Student: A phenylalanine on one of the target's helices lies among the binder's strand side chains. What are we looking at?

Tutor: A nuclear transport factor 2 family protein from Cyanophyceae, with a 76-residue minibinder. All structures and binding changes here are computed, and none is confirmed by measurement.

Student: The target's sequence is: MPSVSEQQIIDVEERLRLAMLSSDVEALDELISADVIFTSHLGQVVSKQDDLAFHRAGVFKFQTIKPSERKIKFIEGLAIVSVRVQLTGIFGESPFTDDLRYTRIWCRRSSGTWQIVAGHSSAVQEKSFF

The binder starts as: EKEKEKKELKEFAEKLRKKYGAEEVFVIDEDGNILFSLANSNPSDVPPPHKLMFFRLFHRELNGRKFIFVFRAKAQ

Folding the sequences together gives this model.
């Protein structure tokens, strides 16, 4: 197998972040496997088509996406990413803020490109508060 | 025919809006077109739009077509 590096995953994670920020449906379509299994923090399974439809419709727009606390583990052709993501955006005309932790599994394709094949998000309770 | 479909979609969107206390429910087709939205006309029934509010998604299939209902509401 060609060598795999942490930088490759950092790069596709950044490409994903930028695509979400701009609702770049073409980039999202390239980054997400057609048979992806994604489970939301409410236990809902979200298909690739659902995700693309949301971005295409424009019902929401992210304003900031701030990753932190990222861990990457490689297992033969896969990269497992765990990352905290703090989000702000607009839904309809209403602002929102989310603090989520994602686990994403990236699969290296024979072309050398990476696609998301599975993921799950959980809500993070922010601890410090006054 | 199309009027019956729209009526069913509106009824389901209204049930979701009321059940979850959503400020607004968007109804989207599979191609990403917004068909309509229903907003809560009584602001006192709508919780503030931040903290502990998350995206919720529901599907409905009518006449072989899939429709997506999306809104923000409390997790539980």
């Amino acid at each position: 197998m060609p060598s795999v590096s942490e930088q490759q995953i950092i790069d596709v994670e950044e490409r994903l972040r930028l695509a979400m920020l701009s609702s770049d449906v073409e980039a999202l379509d390239e980054l997400i496997s057609a048979d992806v299994i994604f489970t939301s923090h409410l236990g809902q399974v979200v298909s690739k088509q659902d995700d693309l439809a949301f971005h295409r419709a424009g019902v929401f727009k992210f304003q900031t996406i701030k990753p932190s606390e990222r861990k990457i583990k490689f297992i033969e052709g896969l990269a497992i990413v765990s990352v905290r993501v703090q989000l702000t955006g607009i839904f309809g005309e209403s602002p929102f803020t989310d603090d989520l932790r994602y686990t994403r599994i990236w699969c290296r394709r024979s072309s050398g490109t990476w696609q998301i094949v599975a993921g799950h998000s959980s809500a993070v309770q922010e601890k410090s508060f006054f | 025919e199309k009027e019956k479909e729209k009526k069913e979609l509106k009824e389901f969107a209204e049930k979701l809006r009321k059940k979850y206390g959503a400020e607004e429910v968007f109804v989207i087709d599979e191609d990403g077109n917004i068909l309509f939205s229903l907003a809560n006309s009584n602001p006192s029934d709508v919780p503030p739009p931040h903290k502990l509010m998350f995206f919720r998604l529901f599907h409905r299939e009518l006449n072989g077509r899939k429709f997506i209902f999306v809104f923000r509401a409390k997790a539980q």

How do they meet?

Tutor: That phenylalanine is the target's F54, part of a nonpolar surface with its V59, F60, F91 and F96. The binder lays strands 1, 3 and 4 over this surface and forms salt bridges to the target's D50 and D98. Each mutant is compared with the parent, the best design so far, and swaps always name binder residues.

Student: What does F55M/F58G do?

Tutor: It is predicted to diminish binding. On strand 3, the binder's F55 rests against the target's F60, F91 and F96. Methionine keeps F60 and reaches the target's F54, but leaves F91 and F96. Glycine gives up only a faint contact with the target's Q44, though it may loosen the strand. Either swap could be responsible.

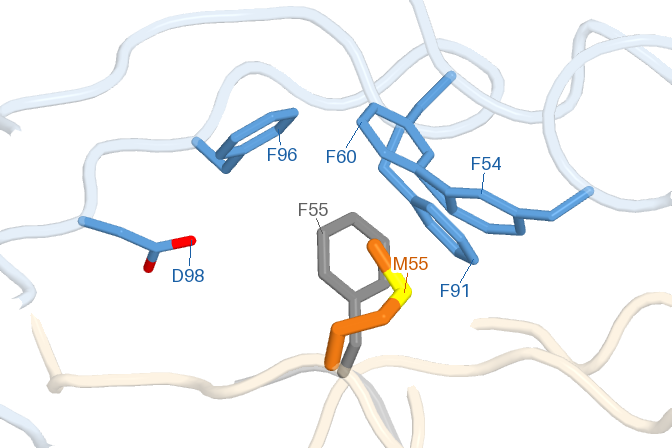
F55M near the target's F54, F60, F91 and F96, with the old side chain gray, the new one orange and target residues blue. Throughout, dashed lines are the polar contacts of just the one model drawn; the discussion ignores those that don't recur across predictions.

Student: And D31E/R72W?

Tutor: That mutant is far less likely to bind, by the model, which cannot place it reliably. The binder's loop residue D31 only grazes the target's R56, but R72, on strand 4, lies along the target's F91 and F96 and pairs with its D98. Tryptophan cannot form that salt bridge, a plausible cause, though the swaps are not separated.

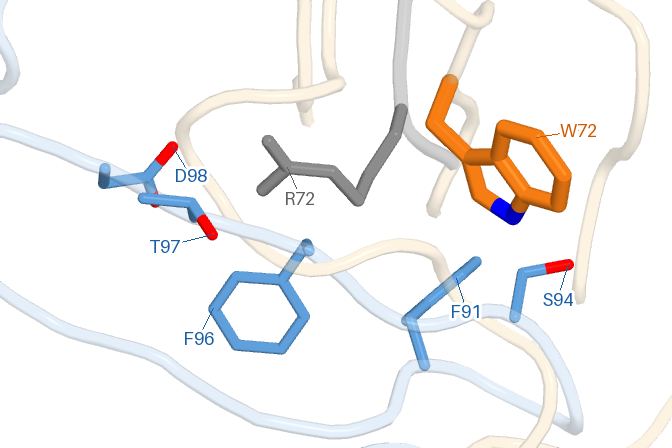
R72W laid onto the parent's pose, near the target's F91, F96 and D98.

Student: How about D29G/Q76W?

Tutor: Binding is predicted to diminish. The binder's D29, on strand 1, loses a marginal contact with the target's A53, and position 76 has no lasting contact either way. Elsewhere, the binder's I34 leaves the target's A57, and its K66 loses the salt bridge to the target's D50, so the effect may be indirect.

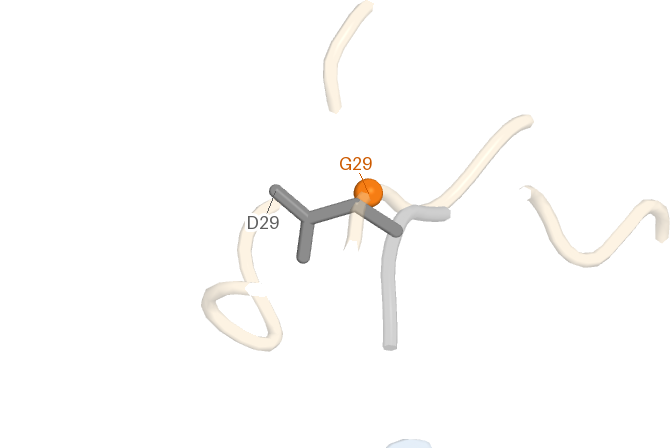
D29G, with no target residue close enough to draw.

Student: What happens with E23F/K66P?

Tutor: By the model, it is less likely to bind. The binder's loop residue E23 loses its hydrogen bond to the target's S94, and K66 its bridge to the target's D50. Neither replacement makes a stable contact, and proline, lacking a backbone NH, may also disturb strand 4.

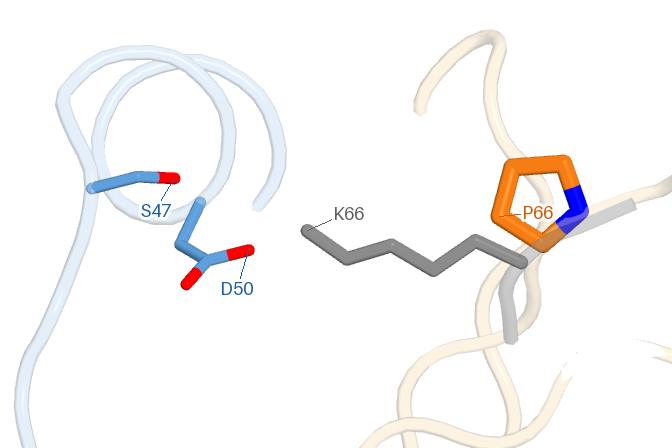
K66P near the target's S47 and D50.

Student: What about Q76E?

Tutor: Predicted binding stays about the same, so the parent stands. Neither side chain engages the target from the binder's tail. A backbone hydrogen bond appears between the binder's D31 and the target's R56, without evident benefit.

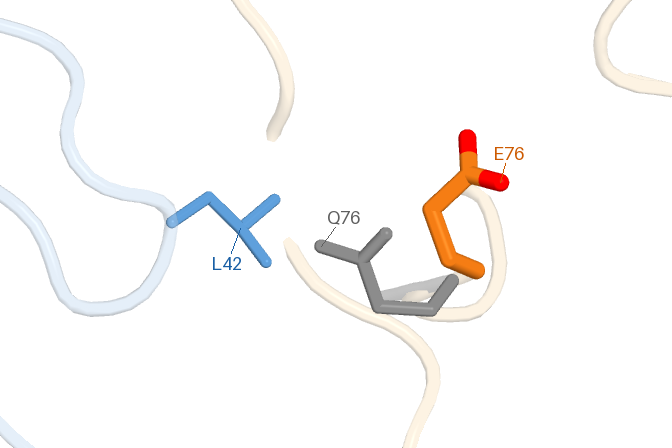
Q76E with the target's L42.

Student: And Q76L?

Tutor: It is about as likely to bind as the parent, by the model. Leucine finds no partner either. The same D31 bond appears, while the binder's I68 slips off the target's D50. The tail seems indifferent to charge or a modest nonpolar group.

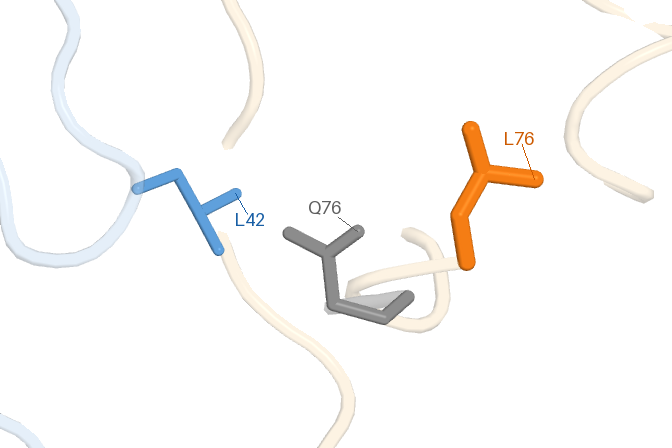
Q76L with the target's L42.

Student: What does I68V do?

Tutor: It is predicted to leave binding essentially unchanged. On strand 4, the shorter valine keeps the target's F54 but no longer reaches its D50. The binder's K66 bridge to D50 goes too, which suggests that bridge is dispensable.

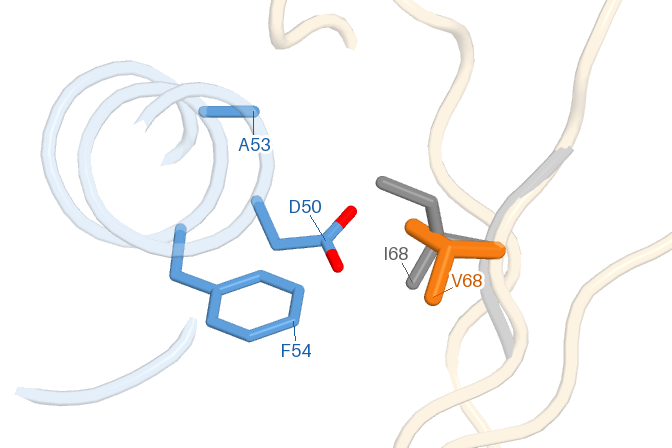
I68V near the target's D50, A53 and F54.

Student: And L57F?

Tutor: That is predicted to boost binding, and it becomes the parent. The binder's L57, on strand 3, hydrogen-bonds through its backbone to the target's Q44 and touches its D50 and F54. Phenylalanine keeps the bond and F54, and trades D50 for contact with Q44 and V46. The broad ring probably fills the space between the target's strand and helix better. Nearby, the binder's I28 shifts from the target's V59 to A53, and its V70 picks up V59.

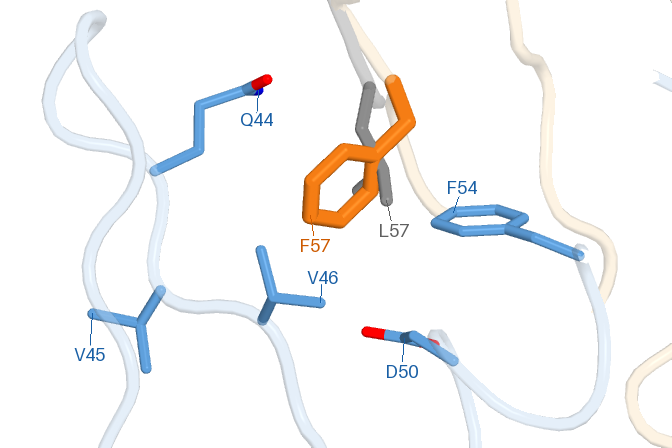
L57F near the target's Q44, V46, D50 and F54.

Student: What about D29Q/F57R?

Tutor: The model makes it less likely to bind. Glutamine, like aspartate, just brushes the target's A53. Arginine keeps the backbone bond and touches the target's V46 and F54, but no longer nestles against Q44. Despite some new contacts elsewhere, the binder's I28 and I68 leave the target's F54, and its G32 loses a backbone bond to the target's A57. A charge may suit this nonpolar spot poorly, though D29Q could contribute.

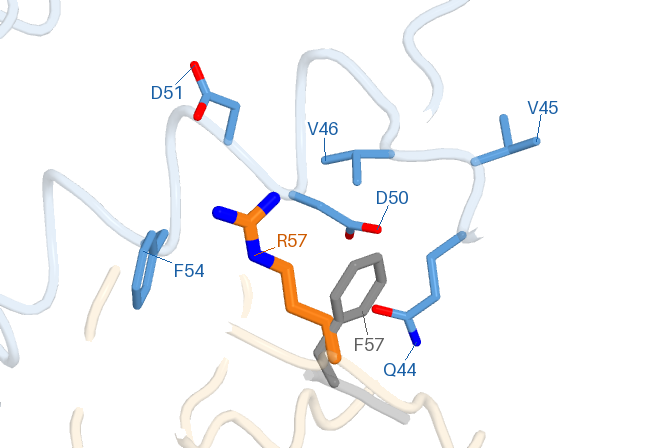
F57R near the target's Q44, V46, D50 and F54.

Student: How does D29Y/F55L fare?

Tutor: It is predicted to diminish binding. Tyrosine also only skims the target's A53. Leucine touches the target's F54 and F91 but gives up F60 and F96. Like methionine, it fails to span the aromatic cluster, which suggests a ring fits best, although neither replacement appears alone.

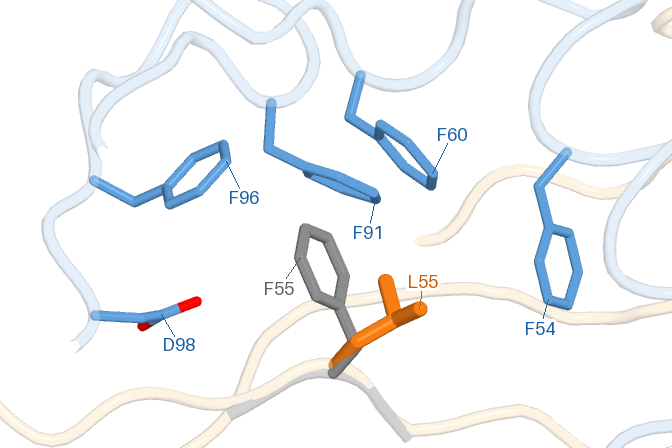
F55L near the target's F54, F60, F91 and F96.

Student: And E11K?

Tutor: No real change in binding is predicted. The charge reverses on the binder's first helix, where neither side chain holds on to the target.

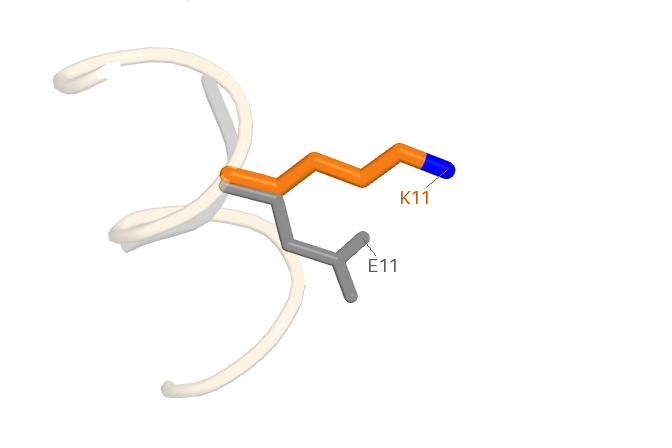
E11K, with no target residue near enough to show.

Student: What about L52P?

Tutor: By the model, binding is about as likely as before. This binder loop position makes no persistent target contact with either residue, and it apparently accommodates proline's rigid backbone.

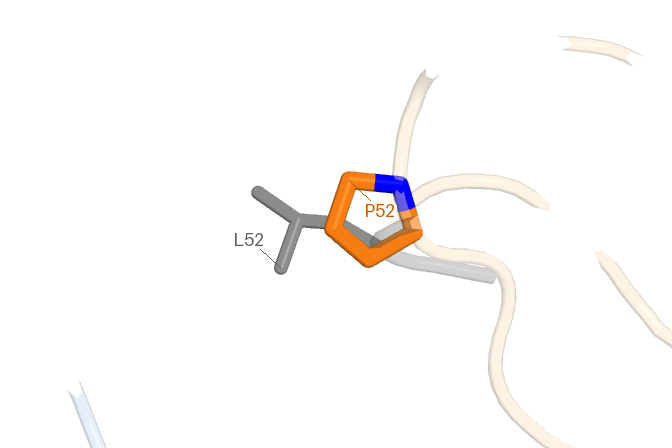
L52P, with no target residue within drawing range.

Student: What does R56L/V70I do?

Tutor: The pair is predicted to boost binding and is carried forward as the parent. On strand 3, leucine keeps arginine's contact with the target's L42 and adds Q44. On strand 4, valine touches the target's F54 and V59, and isoleucine, one carbon larger, also reaches F60 and F91. Both plausibly bury more nonpolar surface, so neither gets sole credit.

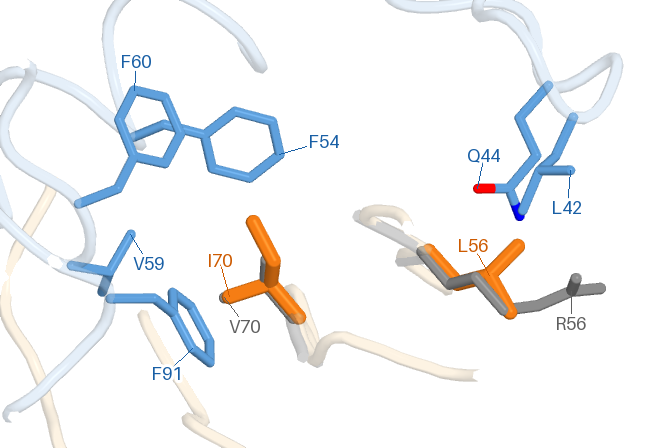
R56L/V70I near the target's L42, Q44, F54, V59, F60 and F91.

Student: And H50P?

Tutor: Predicted binding diminishes sharply, and no trustworthy complex emerges. The binder's H50 sits in a loop without a regular target partner, so contacts do not explain this. Proline may distort the approach to strand 3.

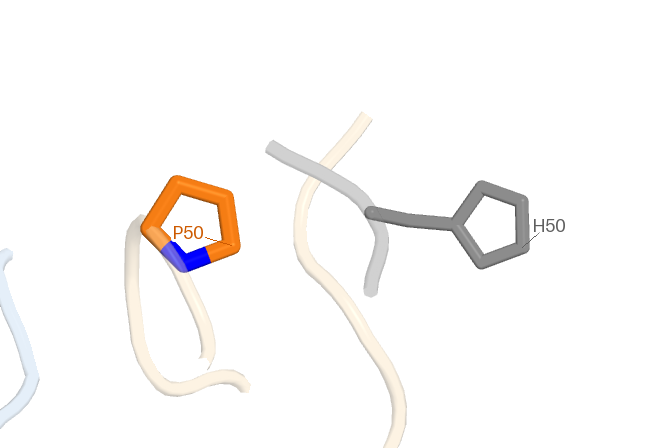
H50P laid onto the parent's pose, with no target residue close enough to draw.

Student: How about I28D?

Tutor: It is much less likely to bind, by the model, and its placement is uncertain. From strand 1, the binder's I28 covers the target's A53, F54 and A57. Aspartate would put a charge against that nonpolar helix face, probably at a steep cost in lost hydration.

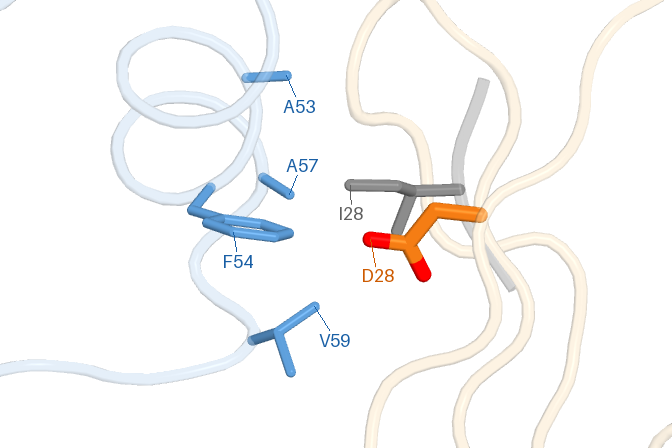
I28D near the target's A53, F54, A57 and V59.

Student: And M53L?

Tutor: Binding is predicted to hold roughly level, so the parent is kept. At this strand 3 position, both side chains make only glancing contact with the target's D98.

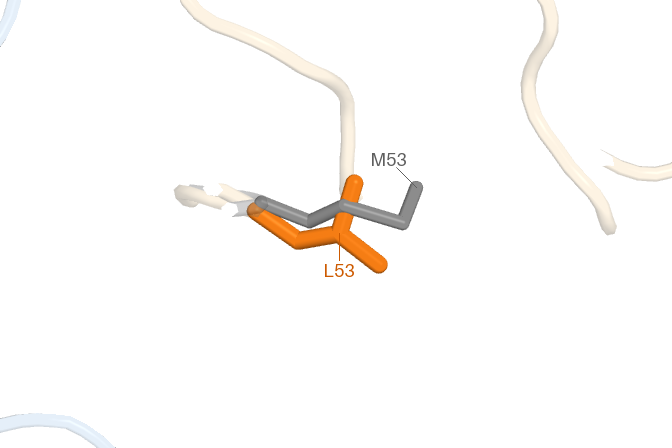
M53L, with no target residue near enough to show.

Student: Which design comes out best?

Tutor: The one carrying R56L/L57F/V70I. By the model, it is far more likely to bind than the start, and its interface is confidently predicted. Its sequence is: EKEKEKKELKEFAEKLRKKYGAEEVFVIDEDGNILFSLANSNPSDVPPPHKLMFFLFFHRELNGRKFIFIFRAKAQ

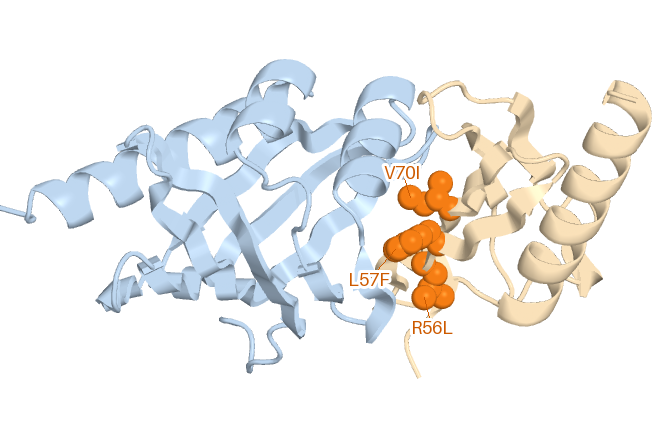
The final complex, with the target pale blue, the binder pale orange and side chains that differ from the start as orange spheres.

Student: So what does this target want from a binder?

Tutor: The predictions favor close nonpolar cover around the target's F54. That means isoleucine at binder position 28 against the helix, phenylalanine at 57 beside the target's V46, and isoleucine or valine at 68. Leucine at 56 and isoleucine at 70 are favored as a pair. Phenylalanine at 55 and arginine at 72 seem worth keeping for the target's aromatic cluster and D98, though that evidence comes from double swaps.

The final model also retains the binder's F26 and I34 by the target's V59, and the binder's F54 by the target's H41, L42 and A123. Hydrogen bonds run from binder positions 32, 57 and 59 to the target's A57, Q44 and D50, respectively.

The predictions argue against aspartate at binder position 28 and proline at 50, and more tentatively against arginine at 57, tryptophan at 72 or losing the ring at 55. The single swaps at 11, 52, 53 and 76 offer little either way.